A binder for this site on a bacterial stress-response A/B barrel domain-containing protein faced a mixed surface: helices carrying both acidic and basic side chains, next to hydrophobic residues on helix and strand. Burying the nonpolar groups meant also accommodating charges that are costly to take out of water.

Target sequence: MITHVVMMKFKPEVCDNDIDELEALLDGLPDKIDEIQSYDFGRDLVGSDRSYNFALVSVFANRDTLKHYQEHPAHQVVVKKLGGMCEHIAVVDYRNAPYRQQDENEPDPLKRNDLFRRP

Starting design, an 87-residue helical minibinder: SNHEEEAFRLYRGLLDFAKMRRDKMEMRRRAGEDVDPEISRRTDELIPLLERYIRLVEEGRGEEAAELYEEIDRKATRLLLKIFPDL

This is the structural model for those sequences.
């Protein structure tokens, strides 16, 4: 499983209507592109100096299905929309843990790291 | 129509993007930096099409402007997929 993350920084002149149109296009993709296993997006809520404006988090079975998504005509419409709206775009593609075998001798990394991620 | 207004905003945004990219690439050339010649060529091809589209719409010649959709769409797609192959 591959998680495909896209973060978008919009031009100053982008208005709410432009973002509504982008959201409508993105809402339509899961019904048009069978390779999409999970598709979640939204506007930034915090607006700090480091914040981008919009993010997409999506999941694909493998690199081939991600490539089919990227080449799909419906996705190409989104690429054109983003090209007109964005000042910056950042992308991360990472492998979800492809094998988790329960092994009694395997260390539990969550117990070691819980202090960093939980109050 | 809503489709015509959406196309106009999209193509205006793409024209602004293409011009900004052309200006940035020219500054990089002056600084002695490498510029991808294919991106440069596709940008230069797209700009006059978008300018013609905008002019036709502004002149009220919407049917003539609509004749450009397929070529603009194809060239914009080829440029943007080269710039953003990983979206």

All structures were predicted, and every outcome was computed from their interfaces rather than measured. Mutations were always in the binder.

## Variant 1: position 73

Aspartate 73 to alanine removed a helix 3 carboxylate that packed against target Lys80 and formed a salt bridge with it. Predicted affinity fell sharply, and no reliable binding mode emerged. The charge pair probably helped anchor this helix.

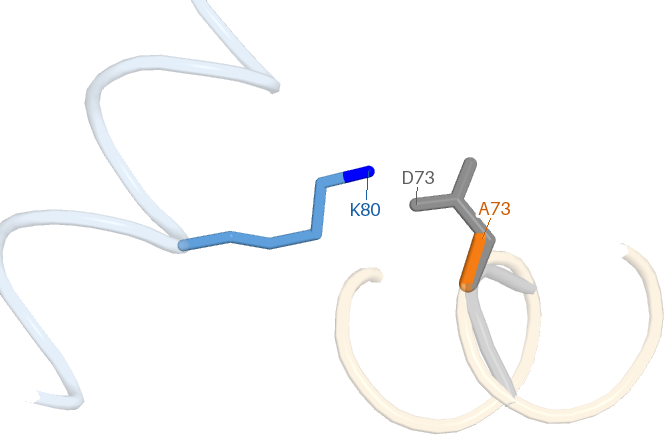
Aspartate 73 to alanine beside target Lys80, overlaid on the earlier pose, with the old side chain gray, the new one orange and the target blue. Here and below, any dashes link polar atoms that lie close in one sampled model; only those that persist from model to model count as bonds in the text.

## Variant 2: positions 17 and 87

Phenylalanine 17 to methionine, in helix 1, came with leucine 87 to valine, at the C-terminus. Phe17 had rested on target Gly83; Leu87 had packed against target Val79 and Ile89 and made backbone hydrogen bonds to His4 and His75. Predicted affinity rose, and both mutations were kept. Met17 only grazed target Lys11 and Gly83, while Val87 retained Ile89 and hydrogen-bonded to Gln70 and His75. The tail may have seated better, but neither mutation was tested alone.

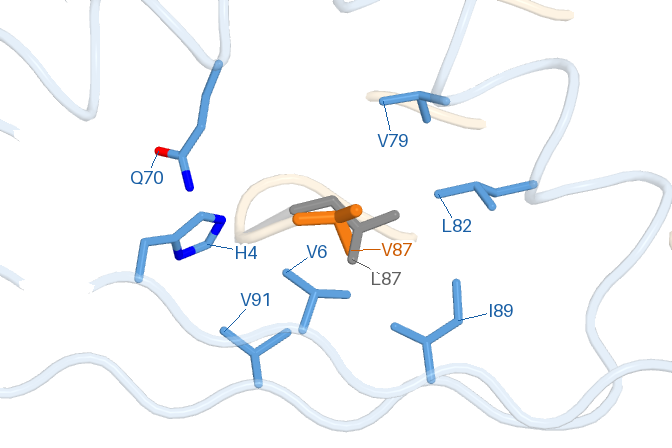
Leucine 87 to valine among target His4, Gln70, Val79 and Ile89.

## Variant 3: position 81

Leucine 81 to lysine altered a helix 3 residue lying against target Gln76. The mutation was predicted to stabilize the complex and was carried forward. Lys81 kept the same contact, so the gain had no obvious source, though lysine may suit a polar neighbor better.

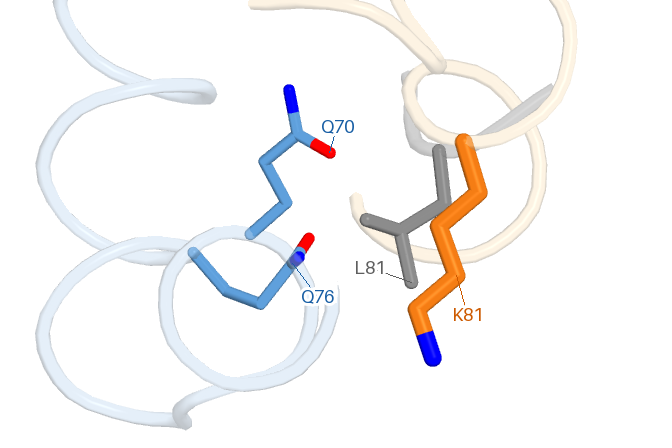
Leucine 81 to lysine near target Gln70 and Gln76.

## Variant 4: position 76

Alanine 76 to tyrosine enlarged a helix 3 residue that just brushed target Lys80. The variant badly underperformed the best design so far in silico. It could not be placed confidently, perhaps because the ring had no room.

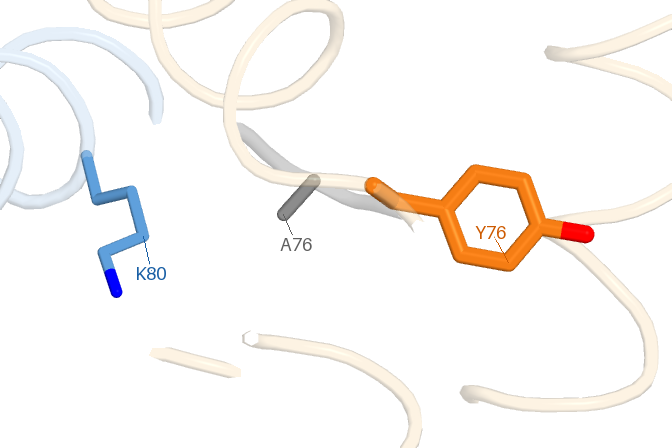
Alanine 76 to tyrosine beside target Lys80, overlaid on the earlier pose.

## Variant 5: positions 9 and 10

Arginine 9 to histidine and leucine 10 to lysine changed neighbors in helix 1. Arg9 had formed salt bridges with target Asp18 and Glu21, and Leu10 lightly touched target Lys80 and Lys81. Predicted affinity decreased steeply, leaving no dependable pose. Lost charge pairing, repulsion between lysines, or both could have been responsible.

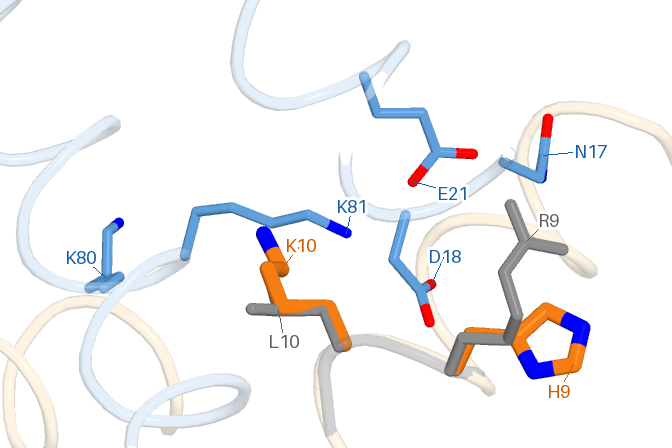
Arginine 9 to histidine and leucine 10 to lysine, overlaid on the earlier pose near target Asp18, Glu21, Lys80 and Lys81.

## Variant 6: positions 10 and 86

Leucine 10 to aspartate was paired with aspartate 86 to tyrosine. Leu10 skimmed target Lys80 and Lys81, while Asp86, in the tail, made a backbone hydrogen bond to target Gln70. The pair was expected to reduce affinity greatly, and the binder's placement became uncertain. Nearby lysines did not guarantee a benefit from adding an acid, although the tyrosine might have caused the loss.

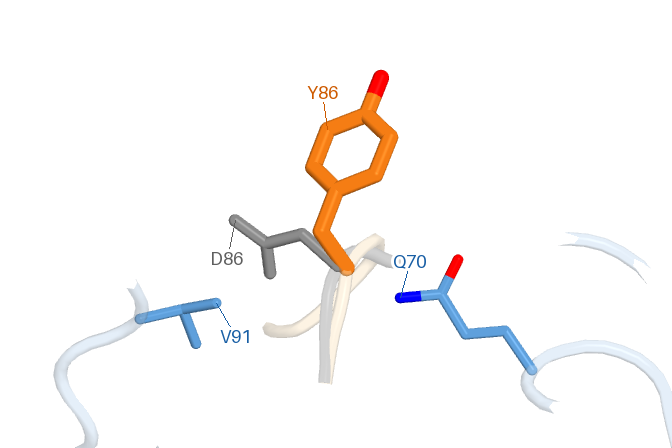
Aspartate 86 to tyrosine near target Gln70 and Val91.

## Variant 7: position 87

Valine 87 to alanine trimmed the terminal residue, which packed on target Ile89 and hydrogen-bonded to Gln70 and His75. This was predicted to destabilize the complex severely. Ala87 kept only the His75 bond, and binder Arg9, Gly13 and Phe84 also lost contacts. A methyl group was probably too small to secure the tail.

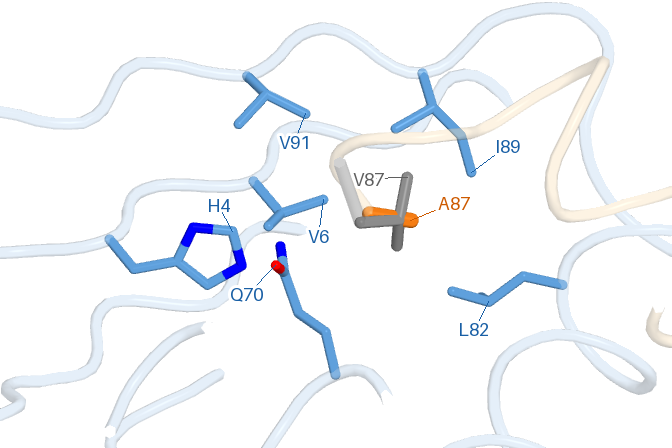
Valine 87 to alanine among target His4, Val6, Gln70 and Ile89.

## Variant 8: position 84

Phenylalanine 84 to methionine replaced a tail ring resting on target Val79 and Ile89. Predicted affinity increased, making this the best design so far. Met84 packed against target Val79, Leu82 and Gly83, suggesting that a flexible chain followed this helix surface better than a rigid ring.

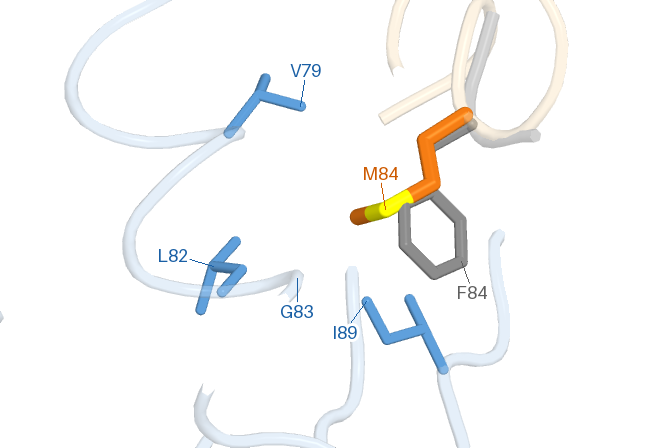
Phenylalanine 84 to methionine near target Val79, Leu82, Gly83 and Ile89.

## Variant 9: position 9

Arginine 9 to leucine removed the charge paired with target Asp18 and Glu21. Predicted affinity fell a long way. Leu9 found no lasting partner, and binder Glu6, Leu10 and Ala76 lost packing contacts. The salt bridges had apparently helped position the wider interface.

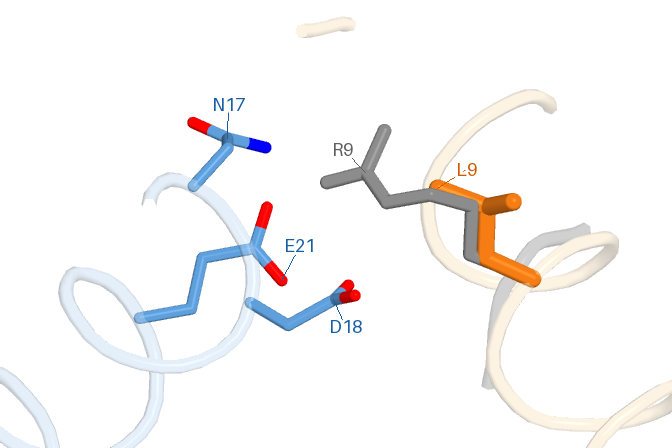
Arginine 9 to leucine facing target Asn17, Asp18 and Glu21.

## Variant 10: position 40

Serine 40 to alanine changed a helix 2 residue with no persistent target contact. Predicted affinity was essentially unchanged, and serine stayed. Ala40 likewise remained clear of the interface.

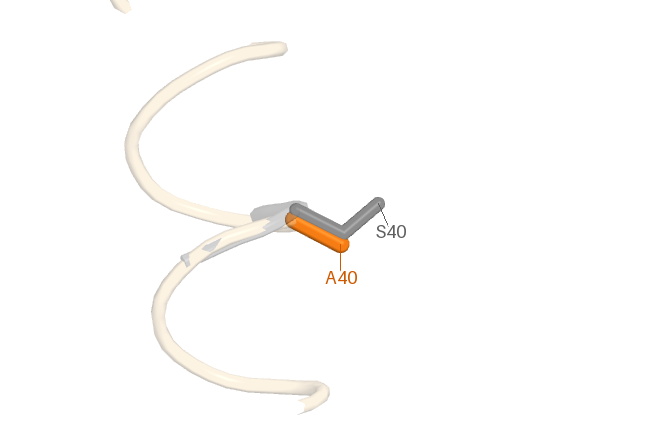
Serine 40 to alanine, with no target residue close enough to draw.

## Variant 11: positions 54 and 77

Isoleucine 54 to valine, away from the target in helix 2, accompanied threonine 77 to aspartate, where the helix 3 threonine had packed on target Gln76. The variant outperformed the best design so far in silico and replaced it. Asp77 took over the salt bridge to target Lys80 from binder Asp73, which now packed against that lysine, as did binder Leu14. Val54 made no steady contact, so the new charge pair was the likelier cause, though it was not isolated.

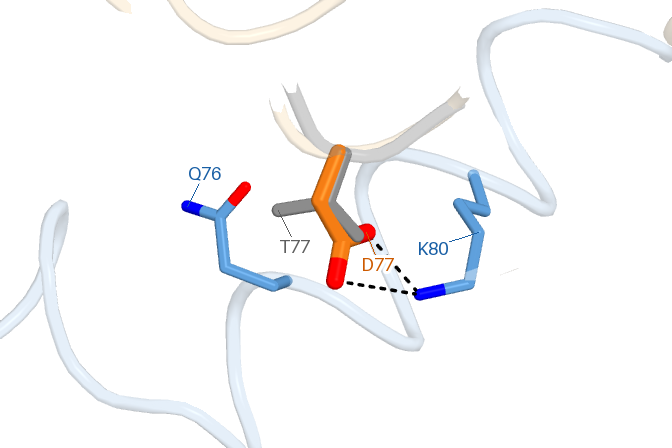
Threonine 77 to aspartate near target Gln76 and Lys80.

## Variant 12: position 77

Aspartate 77 to serine removed the carboxylate bridging to target Lys80. Predicted affinity decreased, and aspartate was retained. Ser77 scarcely reached target Gln76 and Lys80, and binder Asp73 resumed the salt bridge. Two acids around this lysine seemed to serve better than one.

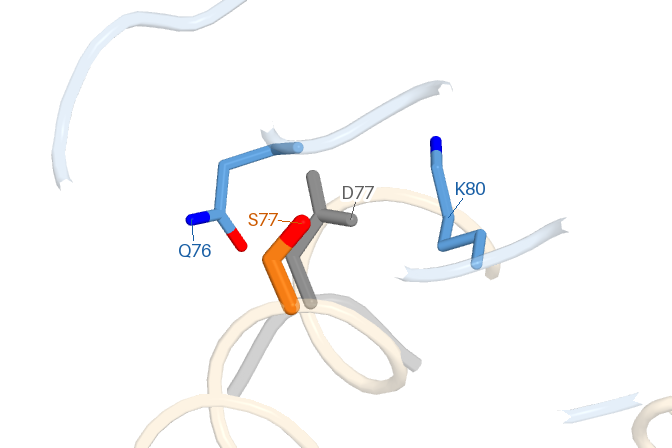
Aspartate 77 to serine beside target Gln76 and Lys80.

## Variant 13: positions 77 and 86

Aspartate 77 to tyrosine and aspartate 86 to phenylalanine replaced the partners of target Lys80 and Gln70, respectively. Together they were predicted to destabilize the complex strongly. Tyr77 packed on target Gln76 and Val79, and Phe86 preserved the backbone bond, but binder Leu10 and Leu14 lost their packing on Lys80. Aromatic contact apparently could not compensate for the two missing acids.

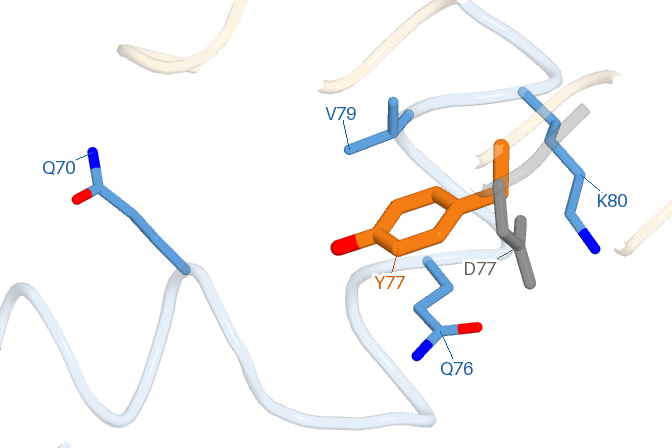
Aspartate 77 to tyrosine near target Gln76, Val79 and Lys80.

## Variant 14: positions 76 and 80

Alanine 76 to valine and leucine 80 to arginine altered two helix 3 residues packed against target Lys80, with Leu80 also covering target Val79. Predicted affinity fell drastically, and no convincing arrangement was found. Crowding from valine or a positive charge beside the lysine could each explain this.

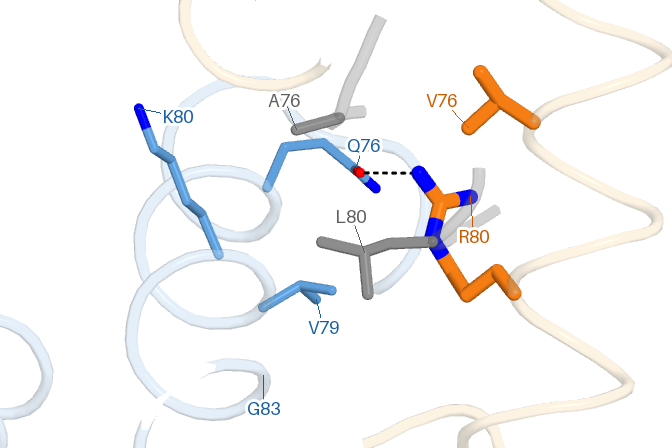
Alanine 76 to valine and leucine 80 to arginine near target Val79 and Lys80.

## Variant 15: position 19

Lysine 19 to leucine changed a helix 1 residue that had no steady target partner. The mutation was expected to enhance affinity and was adopted. Leu19 also stayed off the target, although binder Arg9 gained packing on target Asn17. The contacts did not clearly explain the benefit.

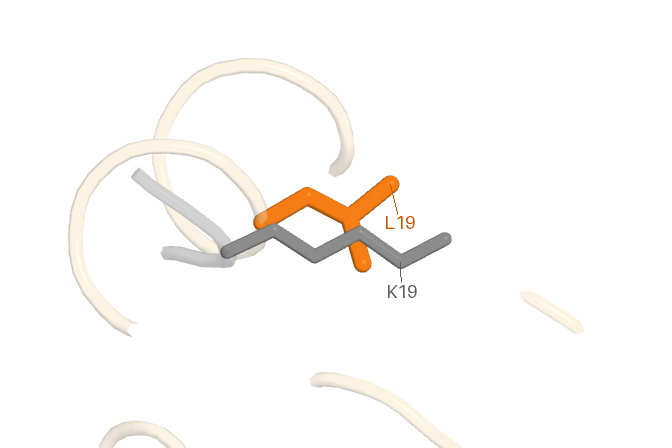
Lysine 19 to leucine, with no target residue close enough to draw.

## Variant 16: position 12

Arginine 12 to lysine exchanged bases at a helix 1 position lacking stable target contact. The variant performed about equally in silico and was not kept. Lys12 preserved the charge and gained no partner.

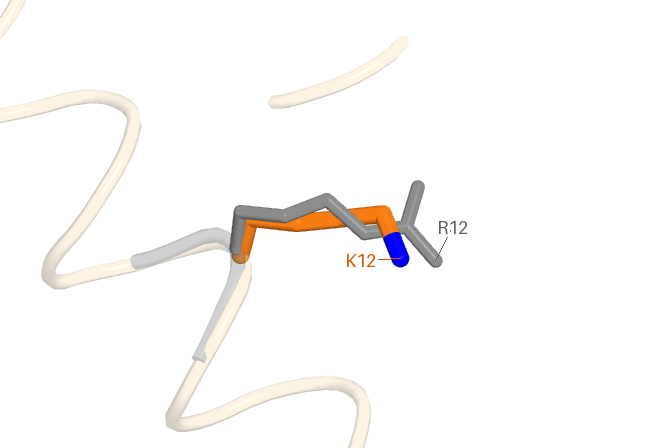
Arginine 12 to lysine, with no target residue close enough to draw.

## Variant 17: position 16

Aspartate 16 to glycine removed a helix 1 acid close to the like-charged target Glu13. Predicted affinity held level, so aspartate remained. Gly16 only brushed target Lys11. Any relief of repulsion may have been offset by glycine's poor helix propensity.

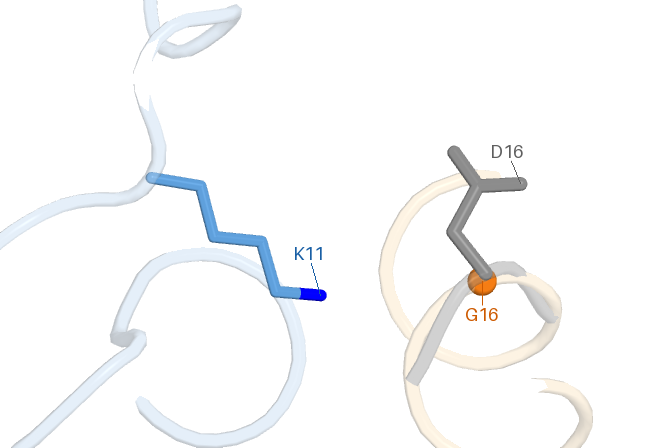
Aspartate 16 to glycine near target Lys11.

## Variant 18: positions 6 and 33

Glutamate 6 to arginine came with glutamate 33 to arginine. Glu6, in helix 1, packed against target Glu21 despite their like charges; Glu33 lay in a loop without steady target contact. The variant underperformed heavily in silico and gave no trustworthy pose. Simple charge pairing with Glu21 would have suggested the opposite.

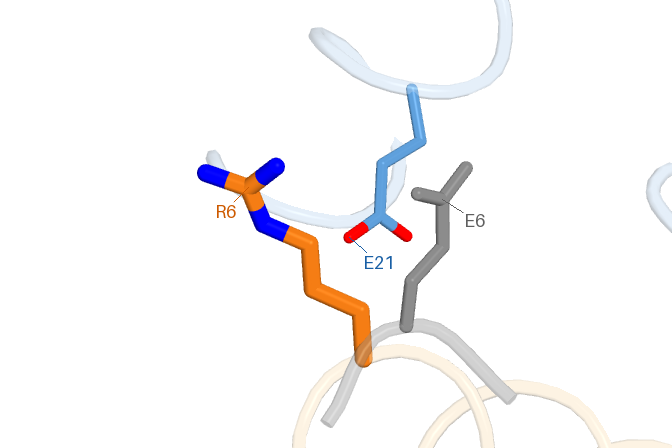
Glutamate 6 to arginine beside target Glu21, overlaid on the earlier pose.

## Variant 19: positions 6 and 26

Glutamate 6 to arginine, again at the contact with target Glu21, was combined with glutamate 26 to arginine, a helix 1 position off the interface. Predicted affinity again decreased sharply. The binder shifted, neither arginine held a target contact, and binder Arg9 and Met17 lost packing on target Asn17 and Gly83. Arg6 was the shared suspect, but both variants also added positive charge elsewhere.

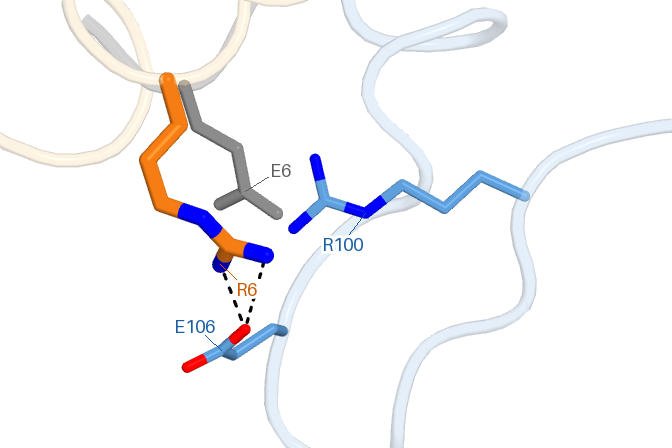
Glutamate 6 to arginine near target Arg100 and Glu106, with the old binder overlaid on the new pose.

## The resulting design

Variant 15 was the best overall, with a confidently modelled interface and predicted affinity far above the start. It carried Met17, Leu19, Val54, Asp77, Lys81, Met84 and Val87.

Final sequence: SNHEEEAFRLYRGLLDMALMRRDKMEMRRRAGEDVDPEISRRTDELIPLLERYVRLVEEGRGEEAAELYEEIDRKADRLLKKIMPDV

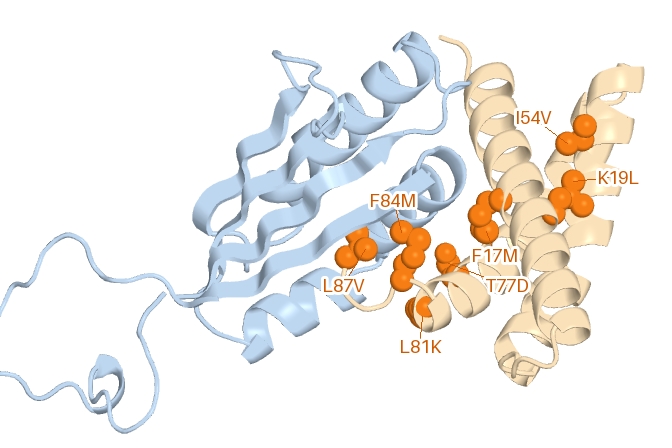
The final complex, with the target pale blue, the binder pale orange and side chains differing from the start as orange spheres.

## What the target wanted

The predictions favored surrounding target Lys80 with binder acids at 73 and 77, leucines at 10, 14 and 80, and a small alanine at 76. Binder Arg9 supplied the positive charge for target Glu21, and binder Lys81 suited target Gln76. In the tail, flexible Met84 covered target Val79, Leu82 and Gly83, while Val87 packed on Ile89 and made backbone hydrogen bonds to Gln70 and His75.

They disfavored removing the charges at binder positions 9, 73 or 77, placing a large ring at 76, or shrinking 87 to alanine. Charges at 10, arginine at 6 or 80, and aromatics at 86 also warranted caution, although each appeared only alongside another mutation.